Side-chain substitutions in a minibinder against the RNF123 B30.2/SPRY domain

The starting design was a 92-residue minibinder of helices and strands that had no reliably defined position on its target, the B30.2/SPRY domain of the mouse E3 ubiquitin-protein ligase RNF123. All structures and binding effects here were computed, so experiments might show something different.

Target sequence: VDSEDNESQGQVEGRLGPSTVVLDHTGGFEGLLLVDDDLLGVIGHSNFGTIRSTTCVYKGKWVYEVLISSQGLMQIGWCTINCRFNQEEGVGDTHNSYAYDGNRVRKWNVTTTNYGKAWAAGDIVSCLIDLDDGTLSFCLNGVSLGTAFENLSRGLGMAYFPAISLSFKESVAFNFGSRPL

Starting design: DRELGEAAIAVTEAIAGDDAARILAGYEVEDAAFRREGDRFILVVYLRDPEGRNFQLLHVRRLTDPERVRRVERLGRRLLRVVRRVRRERRQ

The two are predicted to dock like this:
């Protein structure tokens, strides 16, 4: 109906985009990628292939999961709507993006520092954004790796997409079925 | 469908080069989508592997050279005509 009350729409409050969250195969990618039919699995086929979800978040606390299918170079995290990628600059390589890198055991937002633990095939990475407090954090197999980034930009016009960059042959599967924490 | 496969290979080669086009050799091409957004050319190729699993090969390329743009658009239009034929035949 035409209710502008946010309560009836509040089960997905704080997000923009389709209610079914998948990888954005219509324009939210850069490079060469092979994506499975359910739009949740992805394999990189270029130097750096990058793809973001169909849905972004702007308010509240959110989590998504990534099943690591290969243990090589990938950068997993979040990007803003204005983030631009190319084959050399992926998620975490620009000021508008933030990543955990379990291959080199680092976090990335233009610069990099040590963070987290090495991932291996079969591991599950949880990617958490807290827009109430302005933080990003990650878990590996349910164990917190600690706060990775603080002081995230928030407010009108700012929204964050789940996003990944993968090197050639690297692969993951996403699970976007998470709810506000 | 052999014509769909050939058309998809041609567009893929024109947008992303020979190495990208060779990816398609291991798959049956089931469908495709092609469009232009400004200087971005977006191609999605729907694939099935020998085990029956489905995949999508995604390409994006920014092209500004008029000769390349004309070639990619010509090949893309051919691809879309073939796609329409294949979809029509599947309804029968």
């Amino acid at each position: 109906v035409d209710s502008e009350d946010n309560e009836s729409q509040g089960q997905v409050e704080g997000r923009l985009g389709p209610s079914t969250v998948v990888l954005d195969h219509t324009g939210g990618f850069e490079g060469l990628l092979l994506v499975d039919d359910d739009l949740l699995g992805v394999i990189g086929h270029s130097n750096f292939g990058t793809i973001r979800s169909t849905t972004c978040v702007y308010k509240g606390k959110w989590v998504y999961e990534v099943l690591i299918s290969s243990q090589g170079l990938m950068q997993i995290g979040w990007c803003t709507i204005n983030c631009r990628f190319n084959q050399e600059e992926g998620v975490g390589d620009t000021h508008n993006s933030y990543a955990y890198d379990g291959n080199r055991v680092r976090k990335w937002n233009v610069t990099t520092t040590n963070y987290g633990k090495a991932w291996a095939a079969g591991d599950i990475v949880s990617c958490l954004i807290d827009l109430d407090d302005g933080t990003l954090s990650f878990c590996l197999n349910g164990v917190s790796l600690g706060t990775a980034f603080e002081n995230l930009s928030r407010g009108l016009g700012m929204a964050y997409f789940p996003a990944i960059s993968l090197s050639f042959k690297e692969s993951v599967a996403f699970n976007f079925g998470s709810r506000p924490l | 469908d052999r014509e769909l496969g050939e058309a998809a290979i041609a567009v893929t080669e024109a947008i992303a080069g020979d190495d990208a086009a060779r990816i398609l050799a291991g798959y049956e091409v089931e469908d495709a989508a092609f469009r232009r957004e400004g200087d971005r050319f977006i191609l999605v190729v729907y694939l099935r592997d020998p085990e029956g699993r489905n995949f999508q090969l995604l390409h994006v390329r920014r092209l500004t050279d008029p000769e390349r743009v004309r070639r990619v658009e010509r090949l893309g239009r051919r691809l879309l005509r073939v796609v329409r034929r294949v979809r029509r035949e599947r309804r029968q």

Each trial made one substitution in the template, meaning the best design up to that point, and was judged against it. The starting design served as the initial template.

Trial 1 introduced I23S into helix 2 of the binder, and predicted recognition of the target was poorer. Serine replaced a branched hydrocarbon with a short polar group, which may have removed useful hydrophobic surface. Neither design could be placed on the target with confidence, so no particular contact accounted for the loss. I23 was retained.

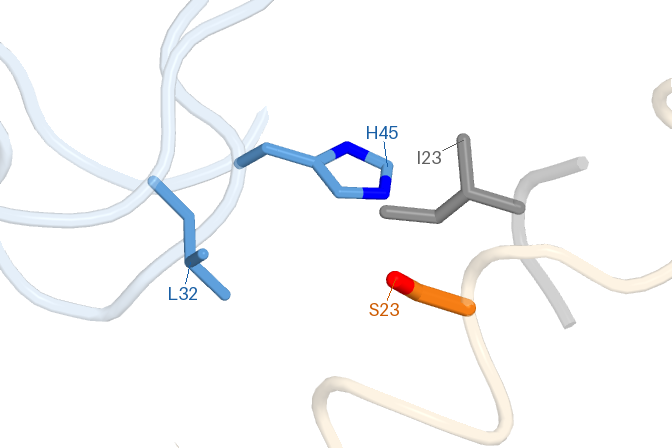
Close-up of I23S, with the old side chain in gray, the new one in orange and target residues L32 and H45 in blue. Dashes in these pictures mark polar contacts in a single prediction; the text goes by what most predictions agree on, which may be fewer bonds.

Trial 2 tested L57V in strand 3, which was predicted to make binding weaker. Valine generally suits a strand but is one carbon shorter than leucine, so the position may have needed the longer reach. This remained an inference, because the binding arrangement was uncertain both before and after. The template kept L57.

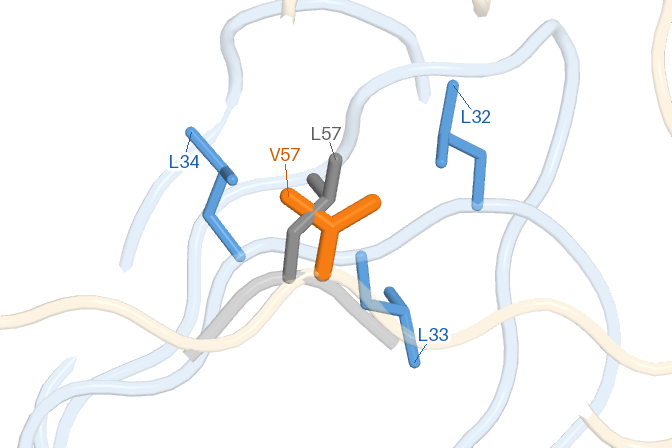
The L57V substitution, shown with target residues L32, L33 and L34.

With L58I, at the next position of strand 3, modelled binding weakened in trial 3. Isoleucine matches leucine in size and hydrophobicity but branches closer to the backbone, which suggested a sensitivity to shape. Neither complex was dependable enough to test that idea against contacts, and the substitution was dropped.

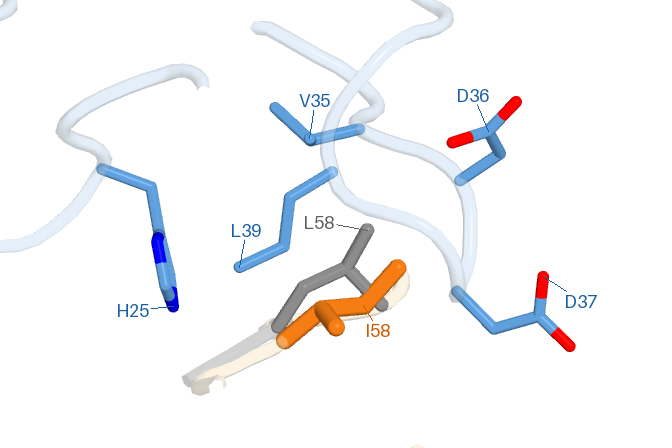
L58I, with the old binder laid onto the new pose and target residues H25, V35, D36, D37 and L39 drawn.

Trial 4 evaluated Y27Q, in a binder loop, and the substitution hurt predicted binding. Glutamine preserved the ability to form hydrogen bonds but gave up the broad aromatic ring. With both designs poorly located on the target, it was unclear whether that ring had served the interface or the binder's own fold. Y27 stayed.

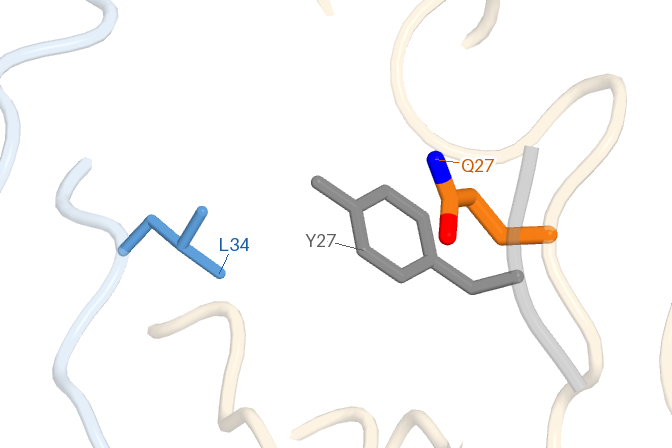
The Y27Q substitution, shown with target residue L34.

Trial 5 assessed L58H in strand 3, and the computed effect was detrimental. Histidine put a flat, polar ring in place of an aliphatic side chain, and the binder still lacked a settled position. Together with L58I, the result suggested that both the shape and the nonpolar character of leucine mattered. The template was unchanged.

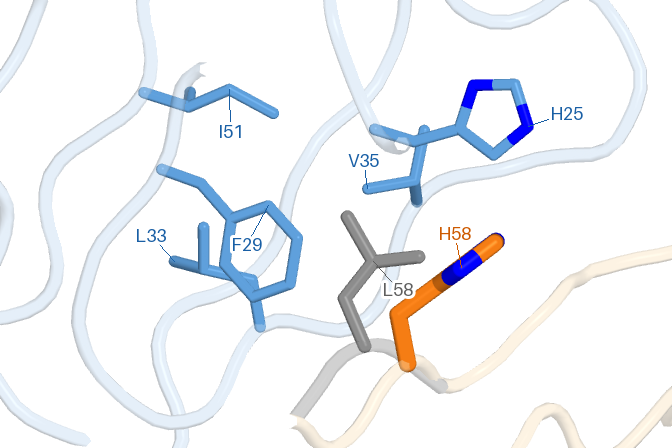
Close-up of L58H with target residues H25, F29, L33, V35 and I51.

With A20M in trial 6, the binder was predicted to hold the target less firmly. A methyl group in helix 2 became a long, flexible side chain. Both residues favor helices, so the added bulk was a likelier cause than a loss of helical structure, although no trustworthy contacts were available to confirm it. A20 was kept.

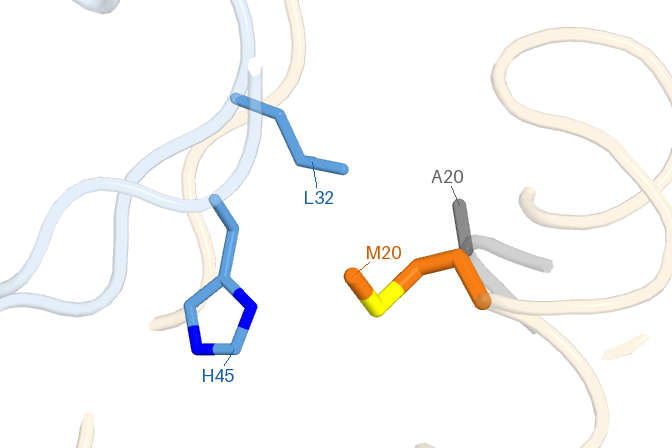
Close-up of A20M with target residues L32 and H45.

In the R40N variant of trial 7, modelled recognition of the target was poorer. This strand 2 position lost both length and positive charge, and gained a residue less inclined to form strands. Any of these could have contributed, and the uncertain placement of both designs left them unresolved. The template retained R40.

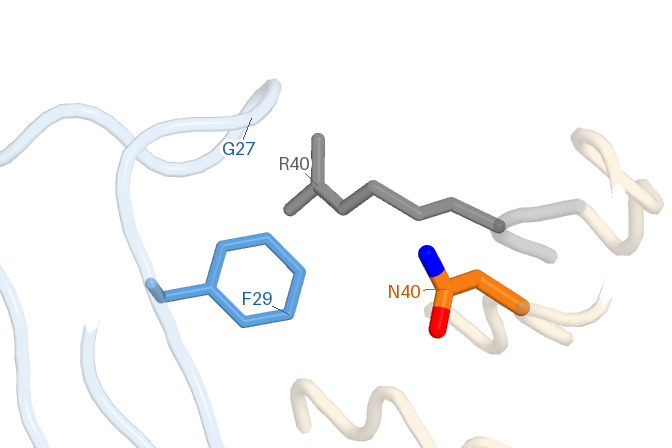
The R40N substitution, shown with target residues G27 and F29.

Trial 8 returned to helix 2 with I23W, which on this prediction would make binding weaker. Again, no reliable interface emerged. Since a large aromatic residue and the small polar serine had both fared worse than isoleucine, the position appeared to prefer a hydrophobic side chain of moderate size. I23 remained.

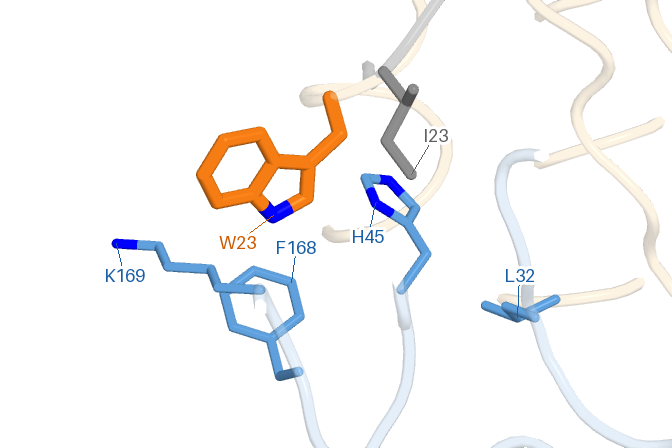
Close-up of I23W with target residues L32, H45, F168 and K169.

With R35S in strand 1, predicted binding weakened in trial 9. Serine can donate a hydrogen bond, but it has neither the reach nor the charge of arginine. A lost polar interaction was therefore plausible, though neither model was certain enough to identify a partner. The substitution was not carried forward.

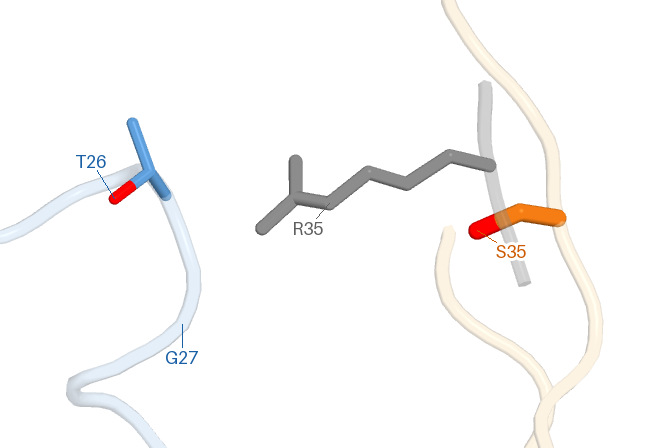
The R35S substitution, shown with target residues T26 and G27.

Trial 10 evaluated V60A in strand 3, and it greatly helped predicted binding. Whereas the valine design had no well-defined position, the variant sat confidently on the target. Binder A60 rested against target loop residues F29 and E30, and its backbone formed a hydrogen bond with the backbone of target G31. Such a bond requires the two chains to approach closely, which the single methyl group of alanine probably allowed and the branched valine probably obstructed. The V60A variant became the template.

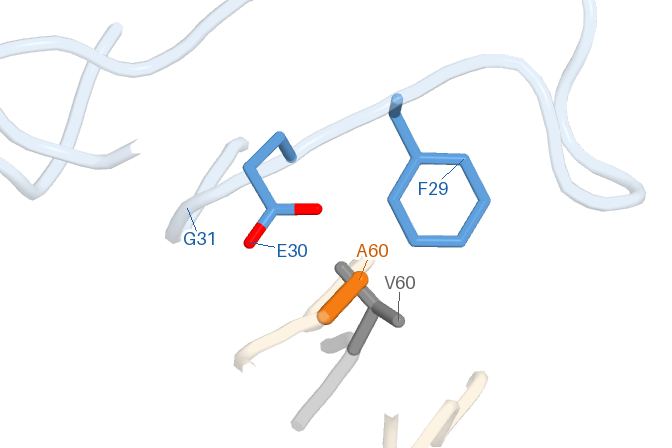
Close-up of V60A with target residues F29, E30 and G31.

Trial 11 assessed L43P in strand 2, and the computed effect was severely detrimental. Binder L43 had only grazed target F29, and proline made no persistent contact. The larger losses lay in strand 3, where binder Q56 no longer lay against target V35, and binder A60 lost both its contact with target E30 and its backbone bond to target G31. Proline lacks an amide hydrogen and restricts the backbone, so it probably distorted the sheet supporting those residues. L43 was retained.

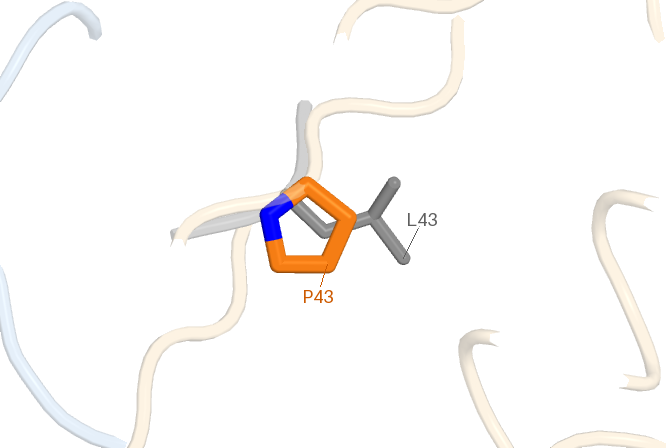
Close-up of L43P, with no target residue near enough to be drawn.

With Y46F in trial 12, the binder was expected to hold the target about as firmly as before. The tyrosine, in strand 2, had made only a glancing contact with target H25, and phenylalanine had no consistent partner on the target. The hydroxyl group and that marginal contact thus appeared to contribute little. The template kept Y46.

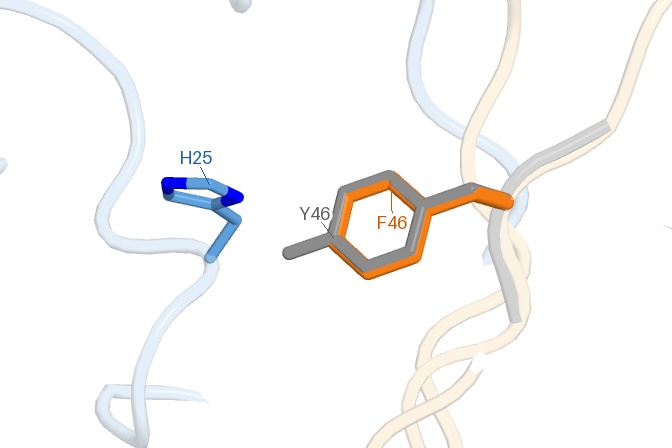
The Y46F substitution, shown with target residue H25.

In the N54E variant of trial 13, predicted recognition of the target was essentially intact. At this strand 3 position, both residues lay against target D37 and shared a backbone hydrogen bond with it. Glutamate also brought a negative charge close to that aspartate, without an evident net penalty. The backbone bond, which either residue could supply, probably mattered more than the side chain. N54 stayed in the template.

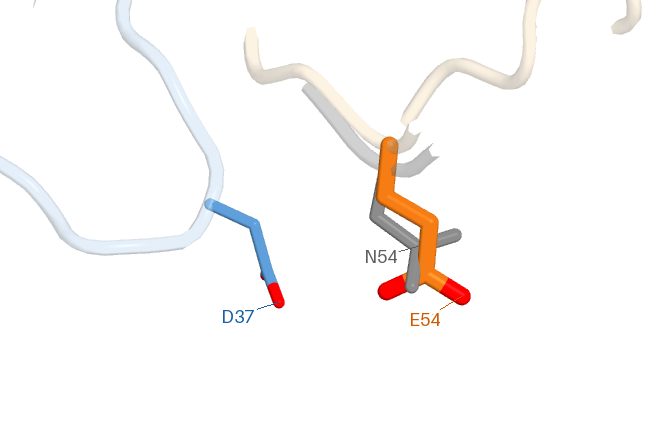
The N54E substitution, shown with target residue D37.

Trial 14 applied L58I to the template carrying V60A, and it was predicted to make binding weaker. Binder L58 had nestled against target H25, F29 and V35 while forming a backbone hydrogen bond with target L33. Isoleucine preserved all of these and added packing against L33, but nearby binder Q56 lost its packing against target V35. Branching next to the backbone may have disturbed the fit along the strand, although the contacts alone did not clearly explain the decline. L58 was kept.

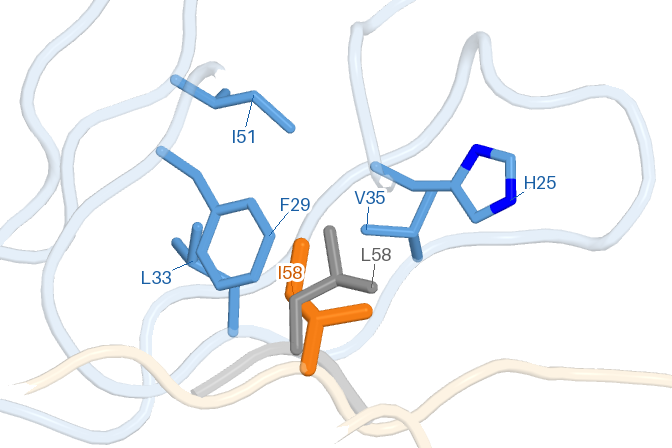
Close-up of L58I with target residues H25, F29, L33, V35 and I51.

With A60F in trial 15, modelled binding weakened sharply. Alanine had fitted against target F29 and E30 and bonded to the backbone of target G31, whereas the phenylalanine variant could no longer be placed reliably. Valine and phenylalanine were thus both associated with an undefined complex, consistent with a space too tight for much more than a methyl group. The template retained A60.

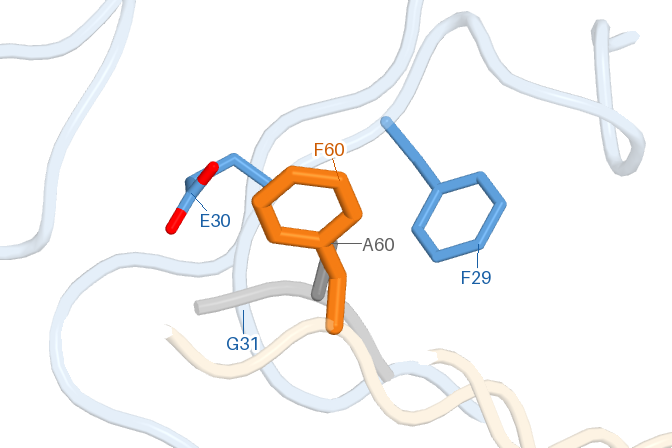
Close-up of A60F with target residues F29, E30 and G31.

Trial 16 evaluated A16M in helix 1, which helped predicted binding. The alanine had made no lasting contact with the target, while methionine reached target G31 and L32. Its long, flexible, nonpolar side chain was well suited to lying over a glycine and against a leucine, and probably extended the buried surface beside the paired strands. This variant, carrying both V60A and A16M, became the template.

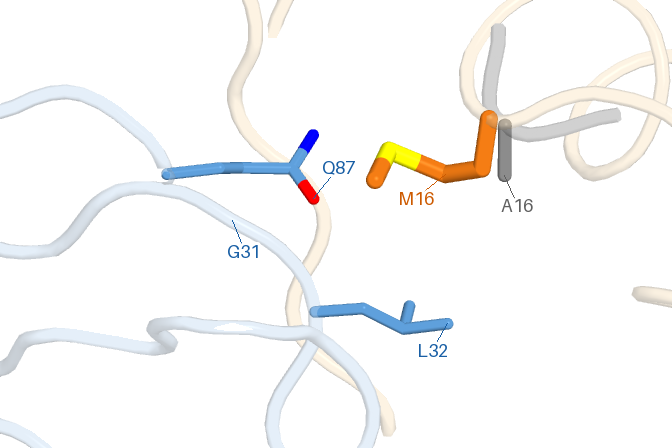
The A16M substitution, shown with target residues G31, L32 and Q87.

Trial 17 assessed L58S in strand 3, and the computed effect was detrimental. Serine kept the backbone bond to target L33 and the contact with F29, and formed a hydrogen bond to the backbone of target H25, but it lost leucine's packing against H25 and V35. Elsewhere, binder V44 gained contact with target T26, while binder Q56 lost its hydrogen bond to target H25. The new interactions apparently did not compensate for leaving a largely hydrophobic patch underfilled. L58 remained.

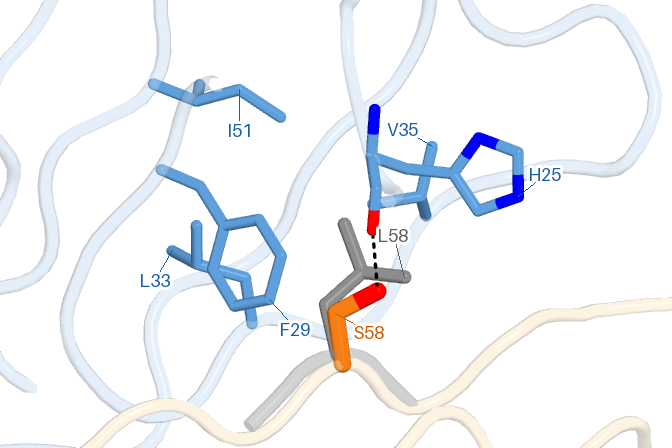
Close-up of L58S with target residues H25, F29, L33, V35 and I51.

With R40Y in trial 18, the binder was predicted to hold the target about as firmly as the template did. From strand 2, R40 had donated hydrogen bonds to the backbone of target G27 and F29 and formed a salt bridge with target E30. Tyrosine instead bonded to the backbone of target F85. Binder R61 took over the salt bridge with E30 and came against target Q87, while binder A60 lost contact with E30. These gains and losses seemed to cancel, an exchange that the shorter asparagine of trial 7 may have been unable to make in its different background. R40 was retained.

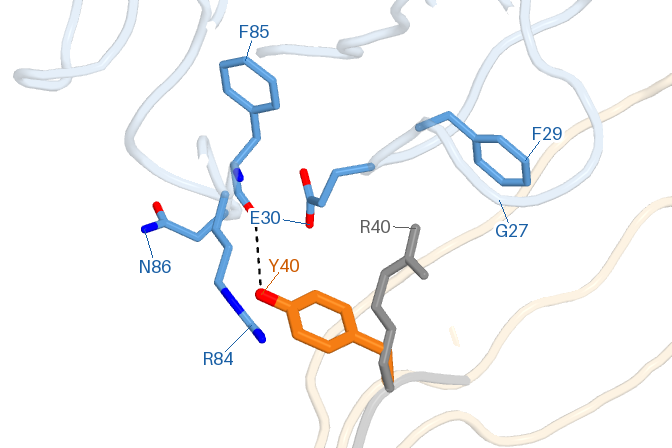
The R40Y substitution, shown with target residues G27, F29, E30, R84, F85 and N86.

The best design in the series carried A16M and V60A. Its predicted binding was far better than that of the starting design, and its interface was modelled with confidence.

Final design: DRELGEAAIAVTEAIMGDDAARILAGYEVEDAAFRREGDRFILVVYLRDPEGRNFQLLHARRLTDPERVRRVERLGRRLLRVVRRVRRERRQ

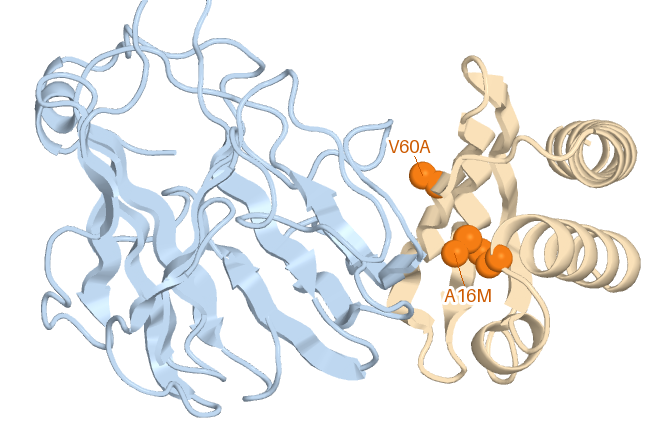
The whole final complex, with the target in pale blue, the binder in pale orange and the side chains changed by A16M and V60A as orange spheres.

Overall, the predictions favored a binder that laid strand 3 along the target strand running from L32 to D36. Backbone hydrogen bonds joined binder N54, Q56, L58 and A60 to target D37, V35, L33 and G31, respectively. The clearest side-chain preferences were for a small residue, alanine, at position 60 and for leucine at position 58, where it covered target H25, F29 and V35. Binder Q56 added a hydrogen bond to target H25, while position 54 accepted either asparagine or glutamate.

The models also favored nonpolar cover for target L32 and L34. In the final design, binder M16, I23, L57 and H59 gathered around L32, and binder F55 and L57 met L34. Methionine was preferred to alanine at position 16, and medium-sized aliphatic residues did best at positions 23 and 57, although the latter comparisons came from uncertain complexes. The target loop from T26 to E30 was engaged by long hydrogen-bond donors, binder R35 and R40, with tyrosine a comparable alternative at position 40 through different contacts. Binder R62 lay near the like-charged target R84, but no trial tested that pairing.

The predictions argued against extra bulk at binder positions 60 and 20, proline at position 43 in the supporting sheet, and short polar residues at positions 23, 35 and 40. They also disfavored tryptophan at position 23, valine at position 57 and every replacement tried for L58, even its isomer isoleucine.